The target was a MaoC family dehydratase from the Terrabacteria group. The site addressed by the binder, a 118-residue nanobody, consisted mostly of loops with an adjoining strand.

Target sequence: MQQGKTYQELNIGDRASLKKQITESDVFQFAAVSGDNNPLHLDEEYASRTRFQGRIAHGMLSASLISALIGTVLPGSGNIYVSQTLNFRAPVWFGDVIEAEVEVVEKMERFRVRLRTVCRNQDGVTVIDGEAIVLPPH

Starting nanobody: QVQLQESGGGLVQAGGSLRLSCAASGTIFSSHFMGWYRQAPGKEREFVATIFNTGRTKYADSVKGRFTISRDNAKNTVYLQMNSLKPEDTAVYYCAVLDFFNPNYDYWGQGTQVTVSS

In silico complex, binder last:
């Protein structure tokens, strides 16, 4: 496994992305591992009576793609994930393809780096936006 | 604030068609779903159709295949095309603009009467 980028190697405007289709199996596995068994995500009859008129994926499941991207791609391994803000903008349906993207927007004091983070569905609709602070090797 | 104005209701014979329109005013469409609900006398309000801010549509089983929801984002207007109408479709139809998160930001129209005669 190759070491991720150091603070000195990161440049403002650096970006990376990854895509994942969100499946029913993923949702059930996320519920099992997280304990988030909200029937909105798991029980079609219950979810059909909500404003969503059917099950939706956990917002945090989609957000987890940001963590995967930060930890494995940009900056990659060796950075500390310090903080993350998340705004959930639209529902994620089973079968949707979610693209997470991160972009370096600021190199801060004490070797911290601010990343813009976003998730979009297959139609380009933003489902999550926010930012992260990370601490890469230096 | 959002104001909703429904139009297109009326009296129609069974098997006929109507097209409902709901014009919305305001600036909060990006986080809102648009939809139609109905309430017959003596019954609870029930779901008819929704179009989400992703463009996905959903329908109640009782209207699937007969009703089509659509929207014109330039006009902030949602439509309900109702075909093959049945007497059981008789109700007051309400337009709704529903917030993704918070029902305190939901908005409802005054309703338009649809009456389907046999």
């Amino acid at each position: 496994m190759q070491q991720g980028k150091t603070y000195q190697e990161l440049n403002i405007g650096d970006r990376a992305s990854l895509k994942k289709q969100i499946t029913e199996s993923d949702v059930f596995q996320f519920a099992a591992v997280s304990g988030d068994n909200n029937p909105l995500h798991l029980d079609e009859e219950y979810a059909s009576r909500t404003r969503f008129q059917g099950r939706i994926a956990h917002g945090m499941l989609s957000a987890s793609l940001i963590s995967a991207l930060i930890g494995t791609v940009l900056p990659g391994s060796g950075n500390i994930y310090v903080s993350q803000t998340l705004n959930f903008r639209a529902p994620v349906w089973f079968g949707d393809v979610i693209e997470a993207e991160v972009e370096v927007v600021e190199k801060m004091e004490r070797f911290r780096v601010r990343l813009r983070t976003v998730c979009r569905n297959q139609d380009g609709v933003t489902v999550i936006d926010g930012e992260a602070i990370v601490l890469p090797p230096h | 604030q959002v104001q909703l104005q429904e139009s297109g209701g009326g009296l129609v014979q069974a098997g006929g068609s109507l097209r409902l329109s709901c014009a919305a005013s305001g600036t909060i469409f990006s986080s809102h779903f648009m939809g139609w609900y109905r309430q017959a006398p003596g019954k609870e309000r029930e779901f008819v159709a929704t179009i989400f801010n992703t463009g996905r549509t959903k329908y109640a089983d009782s209207v699937k295949g007969r009703f089509t929801i659509s929207r014109d984002n330039a006009k902030n207007t949602v439509y309900l095309q109702m075909n093959s109408l049945k007497p059981e479709d008789t109700a007051v139809y309400y337009c709704a603009v529903l917030d993704f998160f918070n029902p305190n930001y939901d908005y409802w129209g005054q309703g338009t009467q649809v009456t389907v005669s046999s």

Both chains were numbered sequentially, without an antibody numbering scheme. The target's loops presented Arg51 to Gly54 and Arg89 to Trp93, and its strand supplied Phe88. All structures and binding effects were computed predictions, and none was measured. Each mutant was made from and compared with the template, the best design up to that point.

K58W replaced a CDR2 lysine that lay against target Gln53 and Trp93 and hydrogen-bonded to the Gln53 backbone. It was computed to be strongly unfavorable. Tryptophan touched both residues and target Gly54, but the hydrogen bond disappeared, as did another between binder Asn53 and the target Arg89 backbone. The bulky ring probably disturbed the fit beyond its own position.

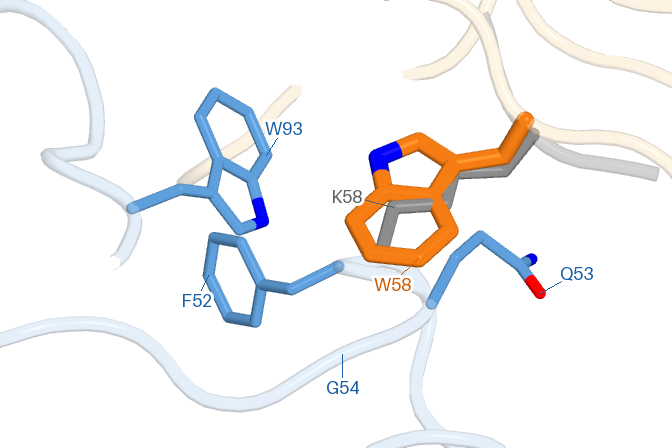
K58W is shown with the old side chain in gray, the new one in orange, and target Phe52, Gln53, Gly54 and Trp93 in blue. Each close-up shows one of several predicted models, with close polar atoms joined by dashes; the text follows the consensus of the predictions, so the two can differ.

R56F altered a CDR2 arginine that rested on target Trp93. By the model, this mutant was far less likely to bind. It could not be placed reliably on the target, so its contacts were unknown, although loss of an attraction between the positive charge and the indole ring was a plausible cause.

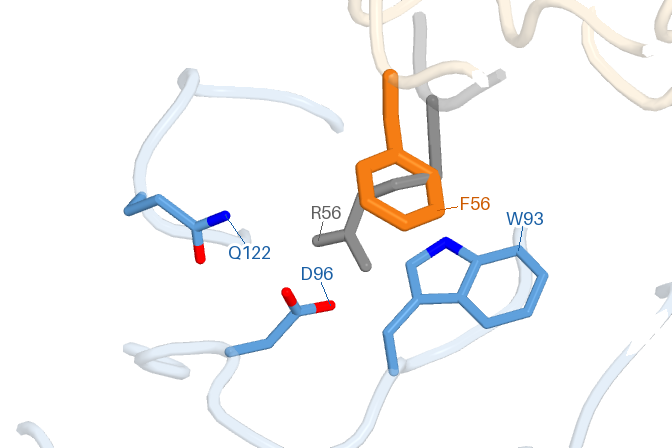
R56F is shown near target Trp93, Asp96 and Gln122.

R56K exchanged the same arginine on target Trp93 for lysine. The substitution was computed to be favorable and entered the template. Lys56 still leaned on Trp93, consistent with a preference for a flexible cation beside that ring. The contacts did not explain its advantage over arginine.

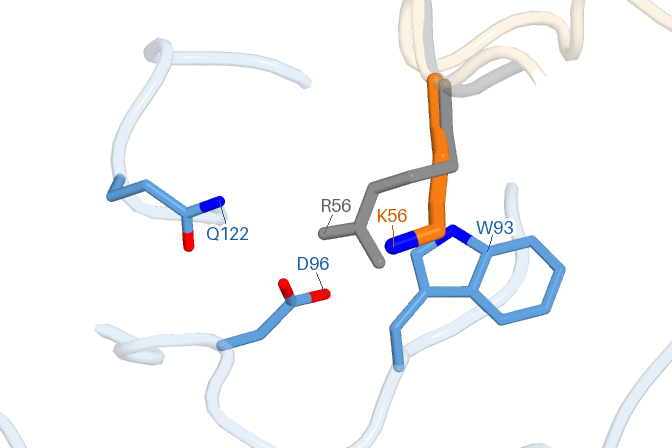
R56K is shown near target Trp93, Asp96 and Gln122.

F33T+N53L changed CDR1 Phe33, which touched target Arg51, Phe52 and Pro91, and CDR2 Asn53, which met target Ala90 and bonded to the Arg89 backbone. The pair was computed to be highly unfavorable. No dependable pose emerged, and the loss of the aromatic ring, the amide or both could have been responsible.

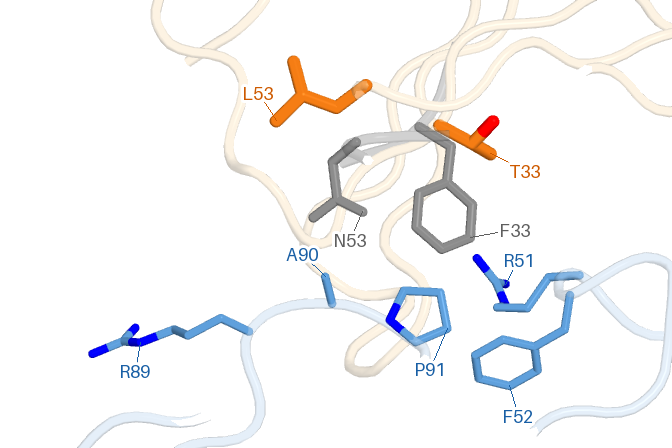
F33T and N53L are shown with target Arg51, Phe52 and Arg89 to Pro91.

F29L+F101N combined a change at CDR1 Phe29, which had no lasting target contact, with one at CDR3 Phe101, which rested against target Phe88. The mutant was more likely to bind, by the model, and became the template. Asn101 hydrogen-bonded to the Phe88 backbone. New bonds also joined binder Thr54 to target Trp93 and binder Lys58 to the target Phe52 backbone, while binder Phe33 left target Pro91. A small amide may have suited the strand's available backbone, but the two substitutions were not tested separately.

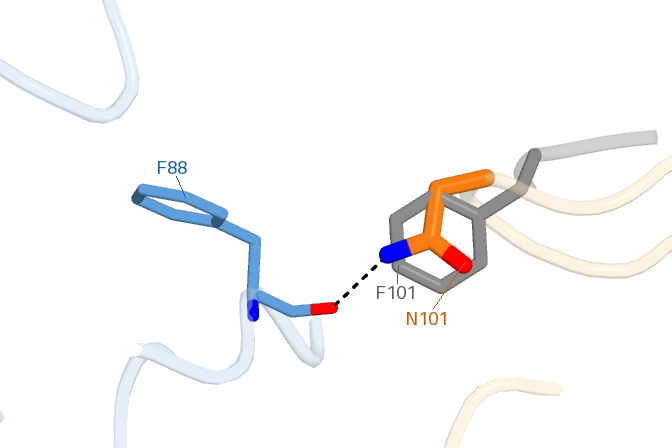
F101N is shown beside target Phe88.

F100L+D106Q affected CDR3, where Phe100 nestled among target Phe52, Phe88, Arg89, Ala90 and Pro91, and Asp106 formed a salt bridge with target Arg51. The model made binding much less likely. Leu100 reached only Phe52 and Ala90, and Gln106 held no steady contact. Binder Phe33 regained target Pro91, but binder Thr54 and Asn101 lost their hydrogen bonds. Reduced nonpolar coverage and the missing charge pair may both have contributed.

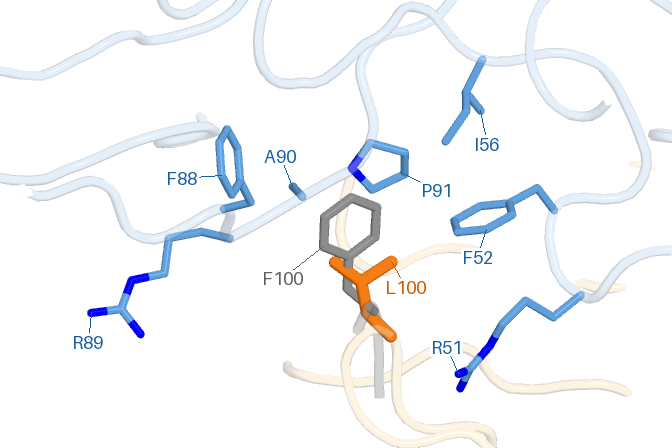
F100L is shown among target residues including Phe52 and Phe88 to Pro91.

T54G+N101Y replaced CDR2 Thr54, which touched target Pro91 and bonded to Trp93, and binder Asn101, the partner of the target Phe88 backbone. The computed effect was very unfavorable. Gly54 only grazed target Asp123 and Val125, and Tyr101 lay against Phe88 without the hydrogen bond. Binder Asn53 moved from target Arg89 and Ala90 to Val125, suggesting that CDR2 had slipped.

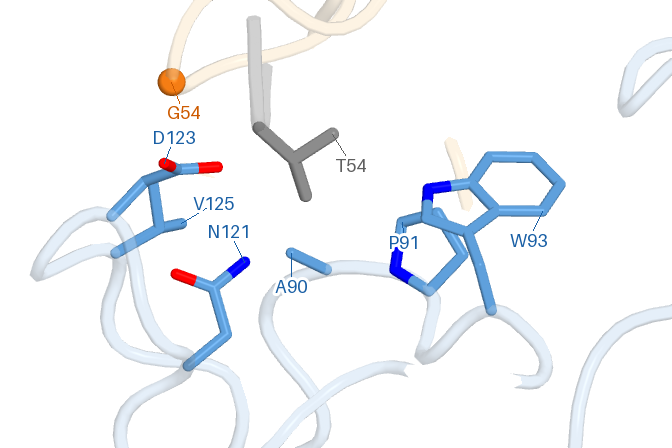
T54G is shown with target residues including Pro91, Trp93, Asp123 and Val125.

In D99E+N101D, the substitutions fell on CDR3 Asp99, whose backbone bonded to target Arg51, and Asn101, which bonded to the target Phe88 backbone. This mutant was less likely to bind, by the model. Glu99 preserved its backbone bond, whereas Asp101 scarcely reached Phe88. Unlike an amide, a carboxylate cannot donate a hydrogen bond, which made position 101 the likelier, though unproven, cause.

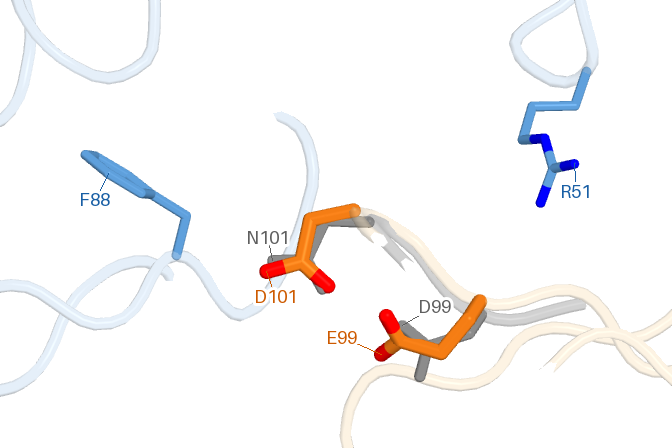
D99E and N101D are shown with target Arg51 and Phe88.

H32Q changed a CDR1 histidine with no persistent target contact. It was computed to be roughly neutral and was not retained. Glutamine also stayed clear of the target, which probably explained the indifference.

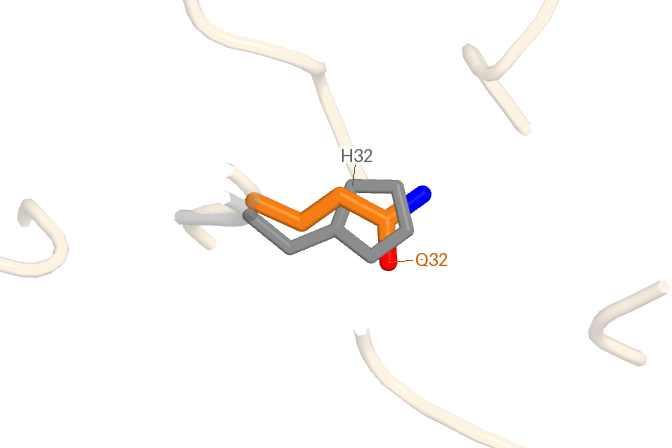
H32Q is shown with no target residue close enough to draw.

N53E placed an acid where binder Asn53 had touched target Ala90 and bonded to the Arg89 backbone. Binding became far less likely, by the model. Glu53 merely brushed target Val125, and binder Phe33 and Lys58 both lost their contacts with target Phe52. The longer, charged side chain apparently could not reproduce the amide's pairing with the backbone.

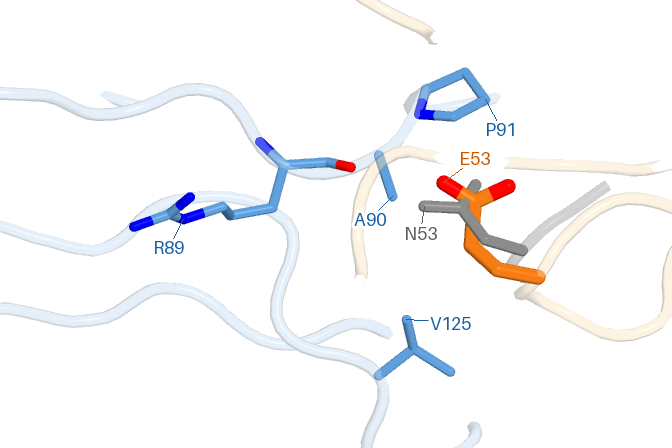
N53E is shown with target Arg89, Ala90, Pro91 and Val125.

F52V+L98M replaced the binder's own Phe52 in CDR2, which lay against target Phe52 and Trp93, and CDR3 Leu98, which touched target Arg51. This combination was computed to be strongly unfavorable, and its pose was too uncertain to interpret. Valine may have been too small for the aromatic cluster, although a cost from methionine could not be excluded.

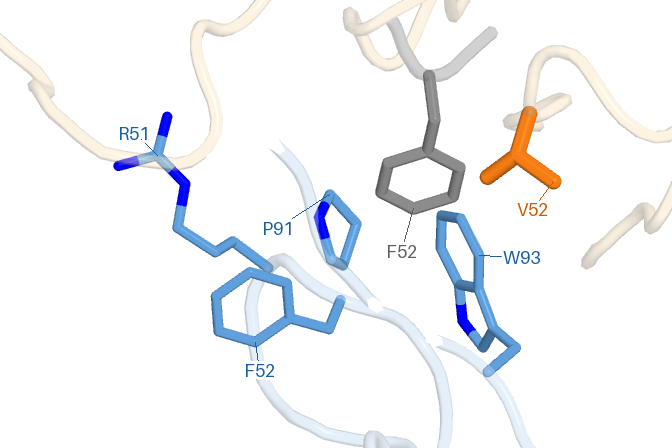
Binder F52V is shown with target Arg51, Phe52, Pro91 and Trp93.

F33W+T54V enlarged binder Phe33, then touching target Arg51 and Phe52, and replaced binder Thr54, which met target Pro91 and bonded to Trp93. The model rated the mutant much less likely to bind. Trp33 kept only the Phe52 contact, Val54 shifted to target Asp123 and Val125, and binder Asn53 lost both its partners. Valine resembles threonine in shape but lacks the hydroxyl, so the displacement could have reflected a missing hydrogen bond, the larger ring at position 33, or both.

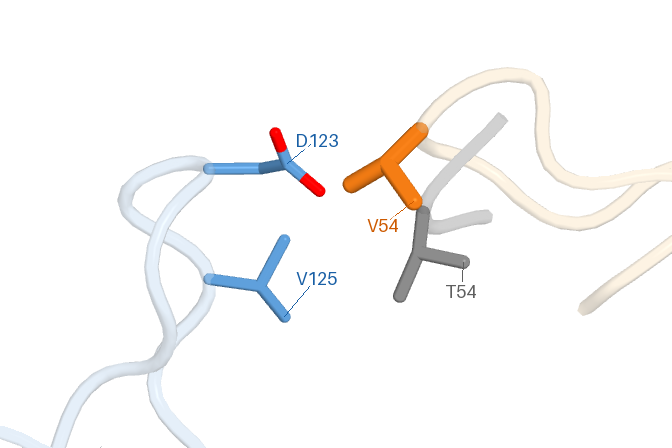
T54V is shown near target Asp123 and Val125, with the old binder laid onto the new pose.

F33W+N53F paired the same change at Phe33, beside target Arg51 and Phe52, with replacement of binder Asn53, beside target Arg89 and Ala90. It was computed to be highly unfavorable. Trp33 kept both contacts, but Phe53 lay on target Ala90 and Val125 with no backbone bond, and binder Thr54 lost target Pro91 and Trp93. Nonpolar contact seemed a poor substitute for the amide, though tryptophan's share remained unresolved.

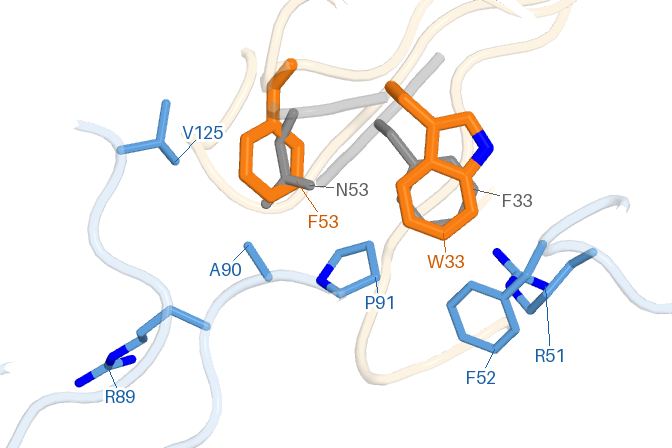
F33W and N53F are shown with target residues including Arg51, Phe52, Ala90 and Val125.

D99S altered the CDR3 aspartate whose backbone bonded to target Arg51. By the model, binding was about as likely as before, and the template was kept. Serine made the same bond, as glutamate had, suggesting that this contact depended little on the side chain.

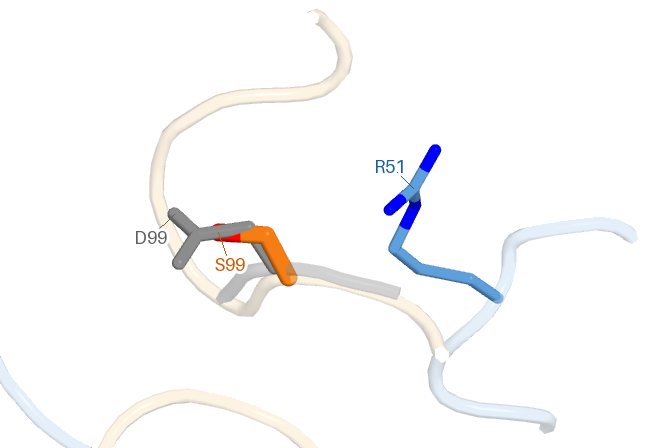
D99S is shown beside target Arg51.

N101Y, this time alone, replaced the CDR3 amide bonded to the target Phe88 backbone. The substitution was computed to be unfavorable. Tyrosine rested on Phe88 and bonded to the backbones of target Phe88 and Arg89, so the contacts did not account for the result. A compact residue may simply have been easier to accommodate.

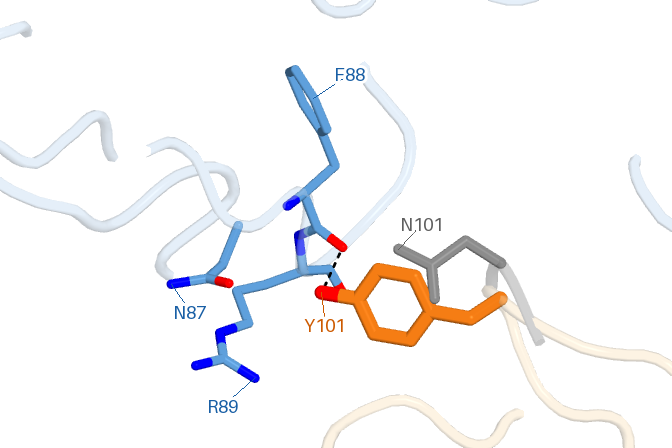
N101Y is shown with target Asn87, Phe88 and Arg89.

M34T+T57I changed CDR1 Met34 and CDR2 Thr57, neither of which steadily touched the target. The pair was computed to be favorable and was retained. The new residues also lacked steady target contacts, but neighboring Phe33 regained target Pro91. An indirect adjustment of the loops was possible, although it could not be assigned to either substitution.

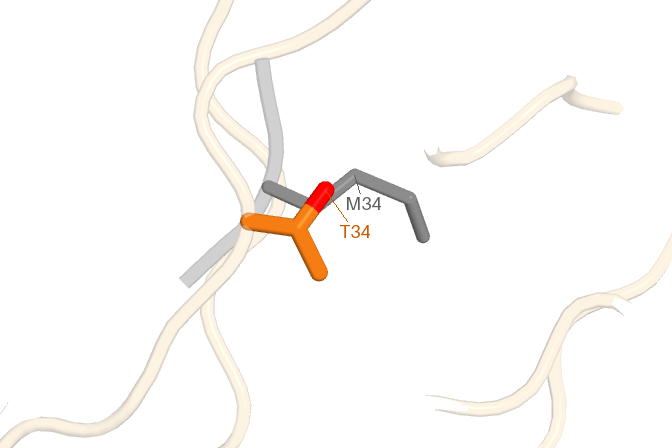
M34T is shown with no target residue close enough to draw.

The best design was F29L+M34T+R56K+T57I+F101N. It had a confidently predicted interface and, by the model, was far more likely to bind than the starting nanobody.

Final nanobody: QVQLQESGGGLVQAGGSLRLSCAASGTILSSHFTGWYRQAPGKEREFVATIFNTGKIKYADSVKGRFTISRDNAKNTVYLQMNSLKPEDTAVYYCAVLDFNNPNYDYWGQGTQVTVSS

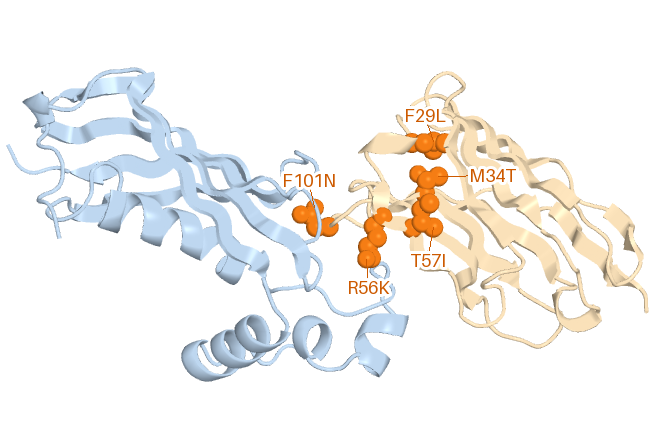
The final complex is shown with the target in pale blue, the binder in pale orange, and side chains that differ from the start as orange spheres.

Overall, the predictions favored an aromatic core of binder Phe33, Phe52 and Phe100, gathered around target Phe52 and extending to Phe88, Pro91 and Trp93. Beside it they favored small, neutral hydrogen-bonding residues: binder Asn53 and Asn101 for the backbones of target Arg89 and Phe88, and binder Thr54 for target Trp93. Lysines suited binder position 56, against target Trp93, and position 58, at the backbones of target Phe52 and Gln53. Binder Leu98, the Asp99 backbone and acidic Asp106 engaged target Arg51, while framework Tyr37 and Phe47 met target Gln53. Binder positions 32 and 99 tolerated glutamine and serine, respectively. The predictions argued against aromatic residues at 56, 58 and 101 and an acid at 53. On the less certain evidence of paired substitutions, they also disfavored resizing the core phenylalanines, removing the Thr54 hydroxyl or the Asp106 charge, and placing an acid at 101.